The starting design was an antibody Fv directed at a DUF3077 domain-containing protein from Pseudomonas. All structures and outcomes here came from prediction, and none was measured.

Target sequence: MNHQTLSETVQATPDLDGNKDLFNQLMAKVSKRAGAQTIYCELVVVQMLFHFAREAYASGIPLSSLRTAVDEAAVDVEHARTMGGSV

Starting design: VH: QVQLLESGGKLVKPGGSLRLSCAASGFTDNLGLLIWIRQAPGKGLEWISYIFELTGRKIYADSLMGRFTISRDNAKNSLYLQMNSLRTEDTAVYYCARLEVFLIIETDEDEVEMHWGQGTLVTVSS VL: DIVMTQSPLSLPVTPGEPASISCRSSQSLVDSNGNTYLEWYLQKPGQSPQLLIYLASNRYSGVPDRFSGSGSGTDFTLKISRVEAEDAGVYYCMQIYNYPLTFGGGTKVEIK

Backbone model:
Amino acid sequence: MNHQTLSETVQATPDLDGNKDLFNQLMAKVSKRAGAQTIYCELVVVQMLFHFAREAYASGIPLSSLRTAVDEAAVDVEHARTMGGSV
Amino acid sequence: QVQLLESGGKLVKPGGSLRLSCAASGFTDNLGLLIWIRQAPGKGLEWISYIFELTGRKIYADSLMGRFTISRDNAKNSLYLQMNSLRTEDTAVYYCARLEVFLIIETDEDEVEMHWGQGTLVTVSS
Amino acid sequence: DIVMTQSPLSLPVTPGEPASISCRSSQSLVDSNGNTYLEWYLQKPGQSPQLLIYLASNRYSGVPDRFSGSGSGTDFTLKISRVEAEDAGVYYCMQIYNYPLTFGGGTKVEIK
């Protein structure tokens, strides 16, 4: 295997600047698949969220803050769908 | 490395119940999809149900009409299929499988892995 | 459900000759970014299926380069440039575009 998985890369990137670059690369990959309700997209999103949440929690962000962010993101998307469906 | 081993297949009368197990080992994460698939003698592959390892979200084939339940025991790292109200057409080899997608950071290419157990035979007959 | 239709149902092939298997989906398997969510599997006699091709055209690790996948949208092809005896078995396409996962009916490749 000539490449690193997401889990391996996160473990090898111990500082904040390295993790920010990793996040941007992940977001670019997910964006290429956005808009599809596919098993790949659900697996990819789950993988990304798991690693992001793990790092945030380990850095001291309270669990309640992480849960609220997810809930509010869902609210935001549903609001946009209502607006888009109105046009 | 990754191993899936099904067990519990046997002869059961119509109307009976049976629980299949799948022992999973060699996984280093919980980010995959666990799947039950069956293959009737001389027929093709038919998915039954799957469960996302991390979230526990479950999906079932409509044709099963709520007769089958997928579940997972995280402590034992085991996948189960509870089959109720069995019919002769449920006769099949039942496979468990695991699908995982790996994001490759440095390229646009992803990698997919799909692992299958060897299967366990369920025979539903009078 | 996305219906997957394979052809032919049976394909006798002389060793060393090419083989071509078709798979058609009842709807597009391509997302807005051009990713194609189709896989090819080989089930050798008495064995469980094994992955050959993922995302329509990528060979899985250890799969010989005589296997190639192509296609986009609703029409897909698996080609074997020179069939060998070990390639005998039933080939399945499977979509992982949308719930639920669905398989083609299979193509039995026989070595003659």

Antibody residues are marked HC (heavy chain) or LC (light chain) and numbered sequentially along each chain; unmarked residues are the target's. The Fv sat along the helix running from I39 to H51. HC L31 and HC L54 covered the F50 end, HC R57 formed a salt bridge with E42, and LC side chains gathered around T38, I39 and Y40. The long CDR-H3 loop reached the basic residues K29, K32 and R33 and the target's N-terminus.

## Mutant 1

HC N30I replaced a residue that grazed F50, and LC Y37F removed the hydroxyl from a ring lying against T38 and Y40. Predicted binding was about the same, so the start remained the working design. HC I30 made no lasting contact, while LC F37 lost T38 but kept Y40, suggesting that the ring mattered more than its hydroxyl.

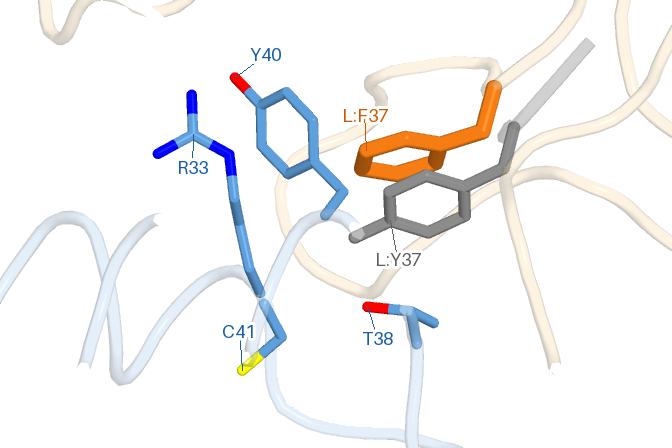
LC Y37F near R33, T38 and Y40, with the old side chain gray, the new one orange and target residues blue. Only one of the repeated predictions is pictured each time, with dashes for its possible hydrogen bonds; the text goes by what most predictions agree on, which may be fewer bonds.

## Mutant 2

LC N35V changed a residue that brushed R33, and LC I96V shortened one resting on Y40. The pair was level with the working design by the score and was not kept. LC V35 had no steady contact and LC V96 only skimmed Y40, so neither original contact seemed essential.

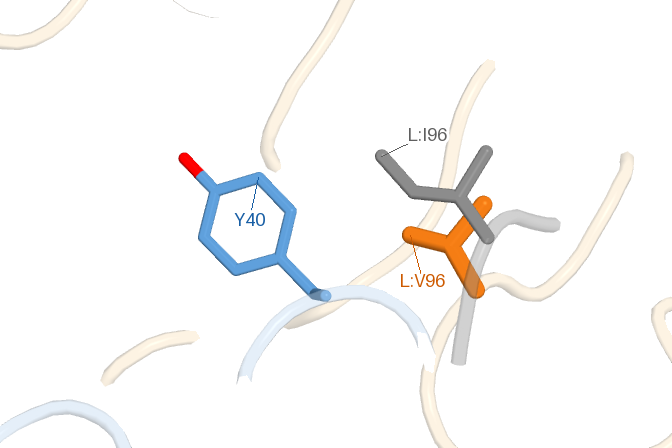
LC I96V beside target Y40.

## Mutant 3

The mutations were HC I105M, at a contact with L6, T9 and Q25, and LC Y97V, at a contact with T38. No clear change in affinity was expected, and neither was retained. The methionine added L26, K29 and a backbone hydrogen bond with Q4, while the valine hardly reached T38. Gain and loss may have cancelled.

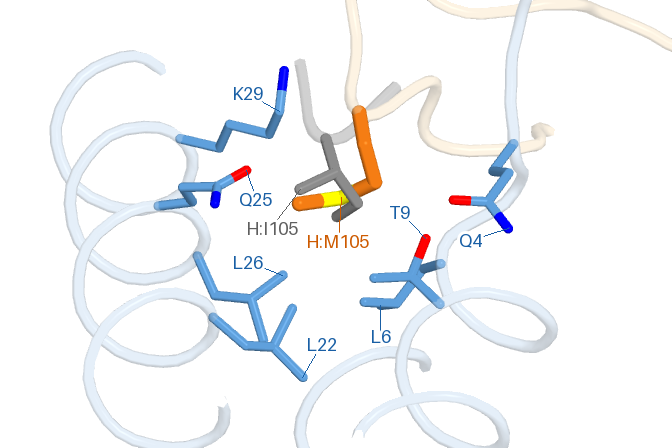
HC I105M among target Q4, L6, T9, Q25, L26 and K29.

## Mutant 4

HC R57Y replaced the salt-bridge partner of E42, together with HC N30S at the fringe of F50 and LC Y97F against T38. This mutant was predicted to impair binding and was dropped. It gave no reliable pose to inspect. Losing the charge opposite E42 was a plausible cause, since the other mutations were milder.

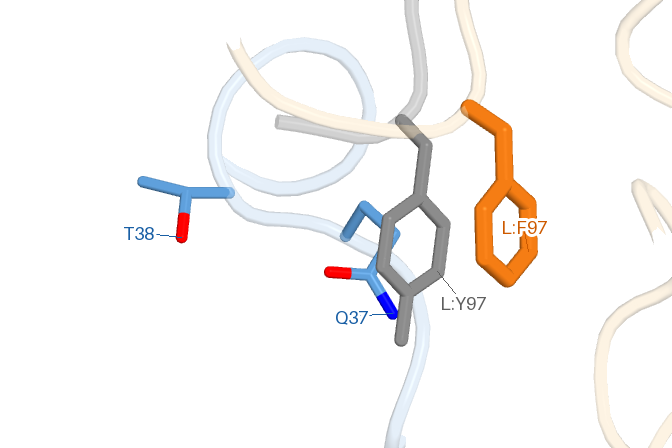
LC Y97F with target Q37 and T38.

## Mutant 5

HC T55S, HC I104Y and LC Y99K came together. The threonine had grazed V46, the isoleucine had touched H3 and bonded to K29 through its backbone, and the tyrosine had covered I39 and hydrogen-bonded to E42. The modelled complex was about as stable, leaving the working design unchanged. HC Y104 added Q4 and T5, perhaps offsetting the E42 bond that LC K99 lacked.

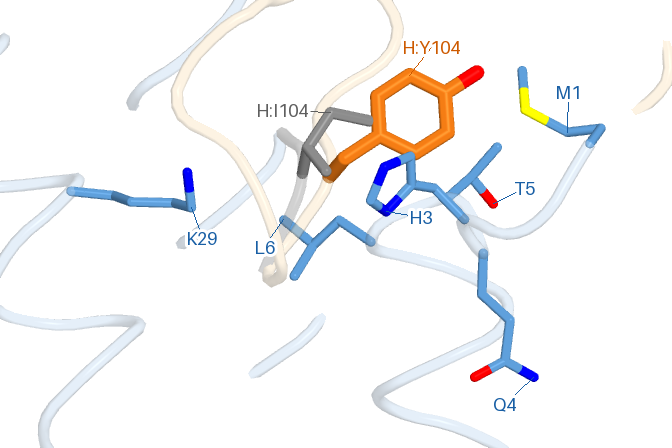
HC I104Y near target H3, Q4, T5 and K29.

## Mutant 6

HC I104V trimmed the side chain touching H3, and LC L55G removed one lying on Y40. By the score this made little difference, and both were set aside. Those contacts disappeared, though HC V104 kept the bond to K29, as a backbone interaction well might. Neither side-chain contact appeared critical here.

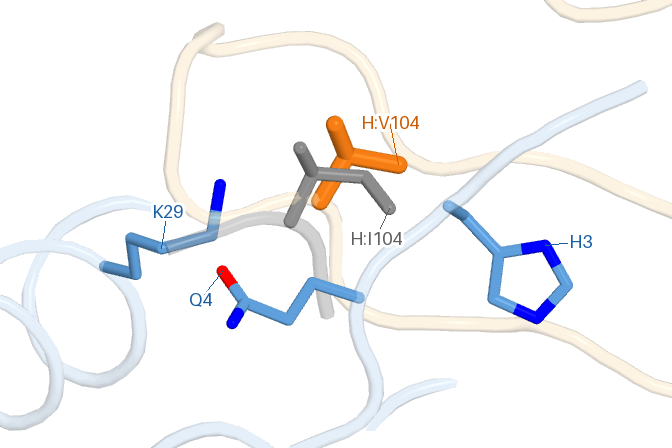
HC I104V near target H3, Q4 and K29.

## Mutant 7

HC L99R put a charge against L43, HC D110N neutralized the partner of K29 and R33, and LC Y37I removed the ring on T38 and Y40. The combination was expected to reduce affinity and was discarded. The pose shifted, with HC N110 hydrogen-bonding to Y40, LC I37 keeping Y40, and HC R99 scarcely meeting L43. Arginine probably suited that nonpolar surface poorly, though its effect was not isolated.

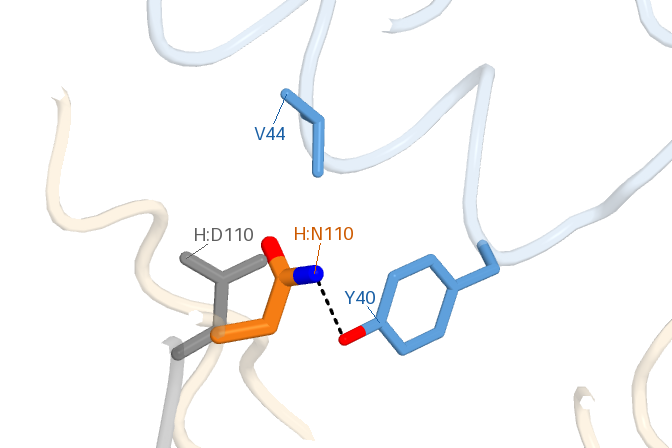
HC D110N near target Y40 and V44, with the old binder laid onto the new pose.

## Mutant 8

HC E111R reversed the charge of a residue that touched M1 and hydrogen-bonded to H3, and LC Y97N replaced a ring on T38. Predicted affinity held about steady, and the working design stayed. The arginine found no regular partner and the asparagine only brushed Q37 to I39, suggesting that the grip on the target's N-terminal tip contributed little.

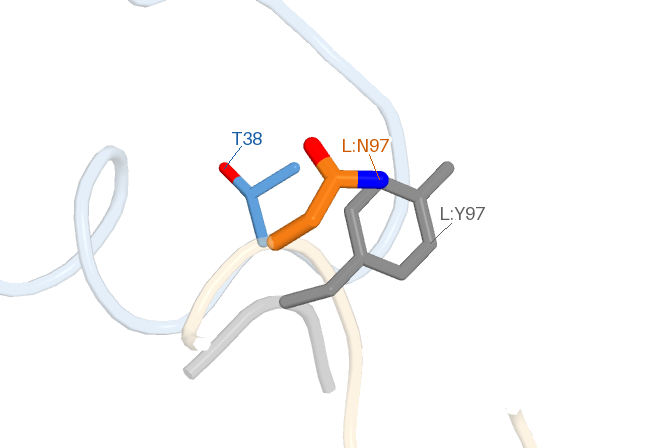
LC Y97N beside target T38.

## Mutant 9

HC Y50R and HC F52R exchanged two aromatic residues, the first on I39 and the second on E42 and L43, for arginines. They were predicted to destabilize the complex and were rejected. No dependable pose emerged. Although E42 lay nearby, two long cations were probably a poor match for nonpolar I39 and L43.

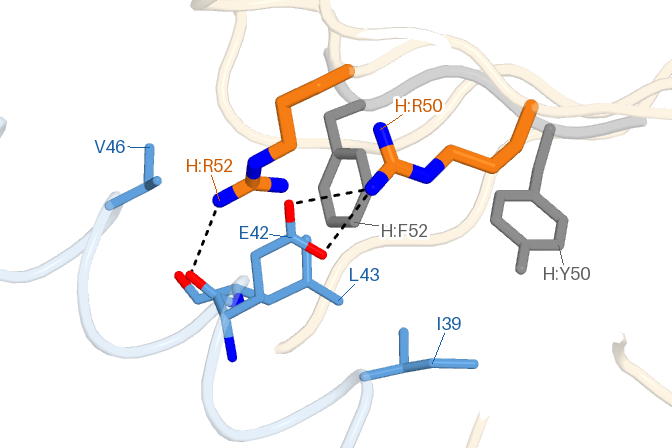
HC Y50R and HC F52R with target I39, E42, L43 and V46.

## Mutant 10

HC D110L replaced the aspartate paired with K29 and R33, LC I96V shortened a contact with Y40, and LC N98G removed a side chain grazing Q37. The mutant was far superior by the score and became the working design.

HC L110 lay against R33, A34 and Y40, LC V96 touched I39 and Y40, and LC G98 had no steady contact. Elsewhere, CDR-H3 gained V30 and released H3 and T5. Leucine may have gained more by covering the tyrosine ring and the arginine's hydrocarbon stem than aspartate had from its salt bridges. Glycine could also have eased the CDR-L3 backbone, so no single mutation could take the credit.

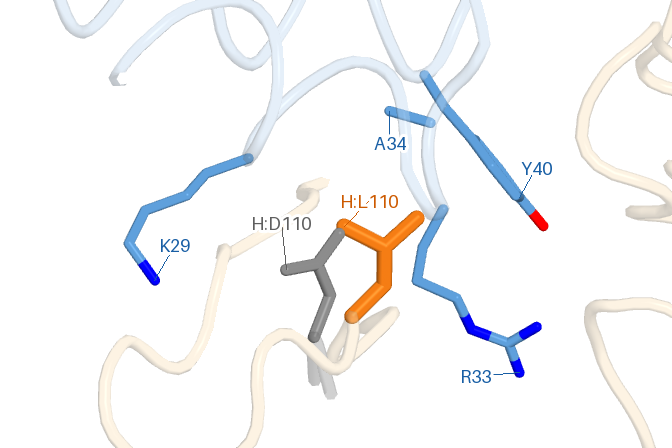
HC D110L among target K29, R33, A34 and Y40.

## Mutant 11

HC R57T removed the charge facing E42, while HC G32V and LC N58D altered residues that lightly touched L43 and R33, respectively. This set was expected to reduce affinity sharply and was not kept. LC D58 gained a salt bridge with R33, HC V32 still only grazed L43, and HC T57 lost E42. That loss, or strain from replacing glycine, may have outweighed the new bridge.

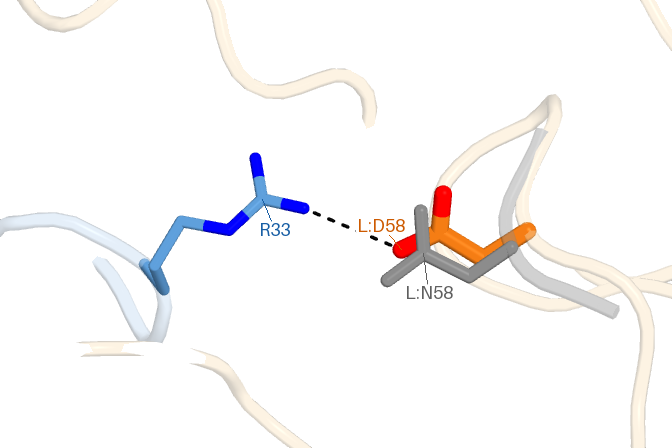
LC N58D beside target R33.

## Mutant 12

HC R57N and HC D108L removed charges paired with E42 and with K29 and K32, respectively. Binding was predicted to be severely impaired, and the working design stood. The pose was too uncertain to read, but giving up salt bridges at two separate sites was the likely cost.

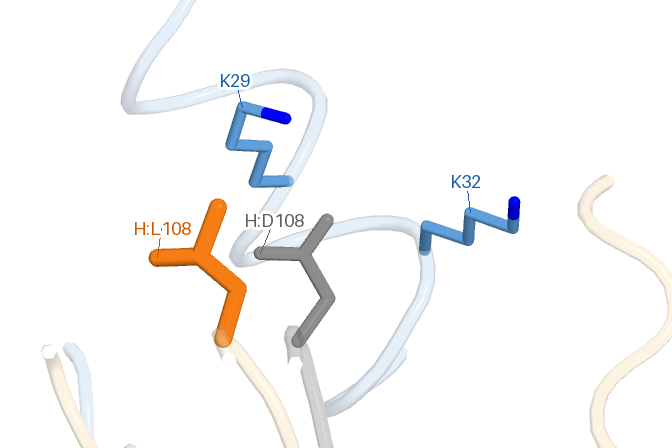
HC D108L with target K29 and K32.

## Mutant 13

HC L31F enlarged a residue lying on Q47 and F50, and HC F52I replaced the ring against I39, E42 and L43. The pair was predicted to improve binding and was carried into the working design. HC F31 reached H51 as well, HC I52 kept E42 and L43, and HC R57 now packed against E42 besides pairing with it. A ring plausibly suited aromatic F50 and H51, while isoleucine may have left the arginine more room.

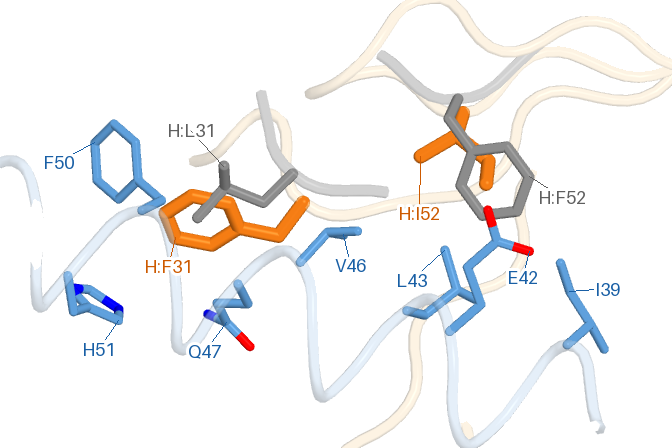
HC L31F and HC F52I along target E42, L43, Q47, F50 and H51.

## Mutant 14

LC V96M lengthened a side chain on Y40, and LC L101Y enlarged one that just reached I39. The result was inferior by the score and was dropped. Methionine kept Y40 and tyrosine settled on I39, but HC L99 lost L43 and LC N35 lost its hydrogen bond to R33. The added bulk may have disturbed the fit elsewhere.

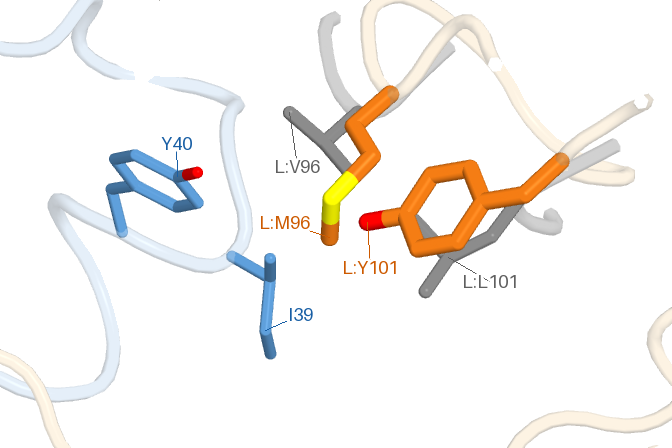
LC V96M and LC L101Y beside target I39 and Y40.

## Mutant 15

HC F31L restored leucine at the contact with Q47, F50 and H51, HC I52Y put a ring against E42 and L43, and LC V96P changed a residue on Y40. Together they were predicted to destabilize the complex, so none was kept. HC L31 lost H51, and although HC Y52 hydrogen-bonded to E42, HC R57 no longer packed there. Either loss could have mattered, as could the rigidity of LC P96, which still touched Y40.

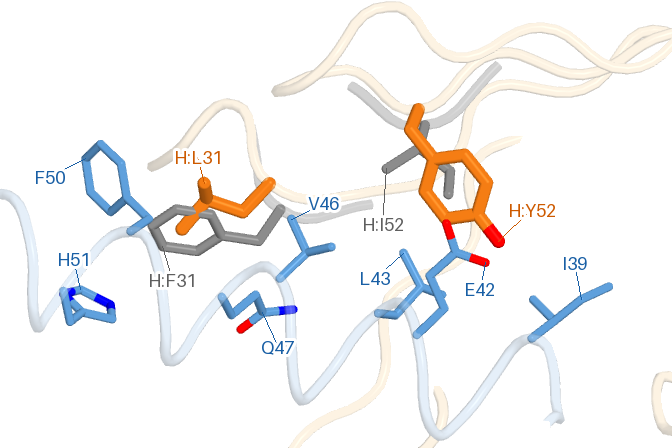
HC F31L and HC I52Y along target E42, L43, Q47, F50 and H51.

## Mutant 16

LC N35H replaced an asparagine now hydrogen-bonded to R33 and the K32 backbone, and LC L55Y enlarged a residue on Y40. By the score the mutant was far inferior, and it was discarded. Histidine kept the K32 bond but lost the one to R33. LC Y55 bonded to the R33 backbone, while LC Y37 lost that bond and HC E109 lost its R33 salt bridge. The larger rings probably upset this polar network.

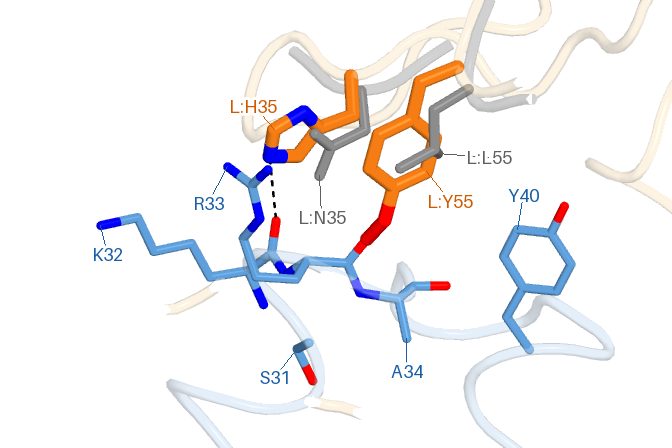
LC N35H and LC L55Y around target K32, R33, A34 and Y40.

## Mutant 17

HC F31L removed the ring on Q47, F50 and H51, this time alongside HC I105L, at a position that no longer held a steady contact. Affinity was expected to be reduced, and the working design stayed. HC L31 again lost H51, and HC L105 merely brushed K29. With so mild a second mutation, the missing ring was the likelier cause, although HC V112 also lost Y40.

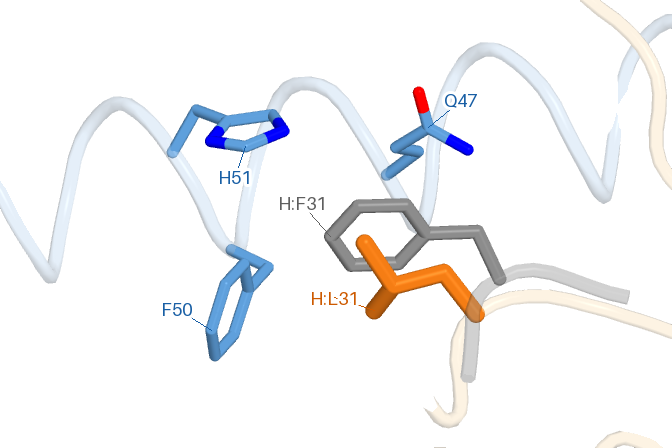
HC F31L beside target Q47, F50 and H51.

## Mutant 18

HC G32P replaced the glycine grazing L43, and HC V101I enlarged a residue on Y40 and V44. These mutations were predicted to impair binding and were not adopted. Isoleucine added L43 and proline still only skimmed it, but HC F31 slipped off H51. Proline may have reshaped CDR-H1 and displaced the neighbouring ring.

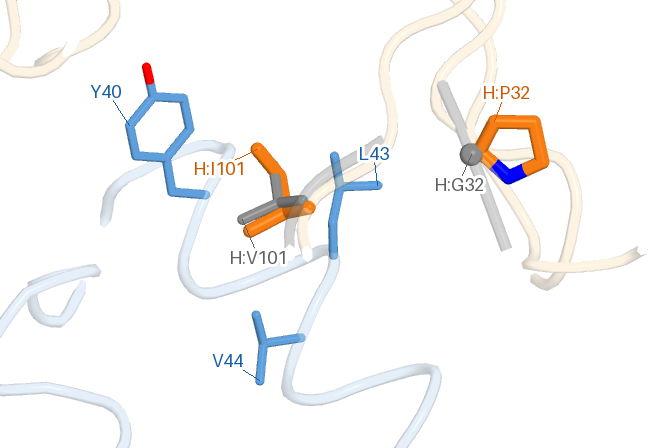
HC V101I and HC G32P near target Y40, L43 and V44.

## The final design

Mutant 13 was the best overall and far superior to the start by the score, with a moderately confident predicted interface. It carried HC L31F, HC F52I, HC D110L, LC I96V and LC N98G.

Final design: VH: QVQLLESGGKLVKPGGSLRLSCAASGFTDNFGLLIWIRQAPGKGLEWISYIIELTGRKIYADSLMGRFTISRDNAKNSLYLQMNSLRTEDTAVYYCARLEVFLIIETDELEVEMHWGQGTLVTVSS VL: DIVMTQSPLSLPVTPGEPASISCRSSQSLVDSNGNTYLEWYLQKPGQSPQLLIYLASNRYSGVPDRFSGSGSGTDFTLKISRVEAEDAGVYYCMQVYGYPLTFGGGTKVEIK

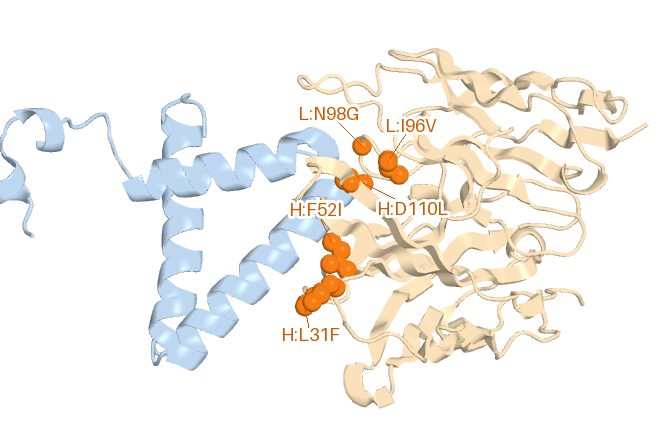
The final complex, with the target pale blue, the binder pale orange and side chains that differ from the start as orange spheres.

## What the target wanted

The predictions favored nonpolar cover along the I39 to H51 helix, though every preference was inferred from mutations made in groups. That meant an aromatic ring at HC 31 for F50 and H51, isoleucine at HC 52 and leucine at HC 99 for L43, leucine at HC 110 for R33, A34 and Y40, and a compact valine at LC 96 beside Y40.

They also favored keeping particular polar partners: arginine at HC 57 for E42, acids at HC 108 and HC 109 for K29, K32 and R33, and the hydrogen bonds from LC N35 and LC Y37 around R33. Every mutant that replaced HC R57 was inferior by the score, whereas contacts with the target's N-terminus seemed dispensable. The changes to avoid, by these predictions, were removing those charged partners, placing arginine against I39 or L43, adding LC bulk around R33, I39 and Y40, and replacing the glycine at HC 32.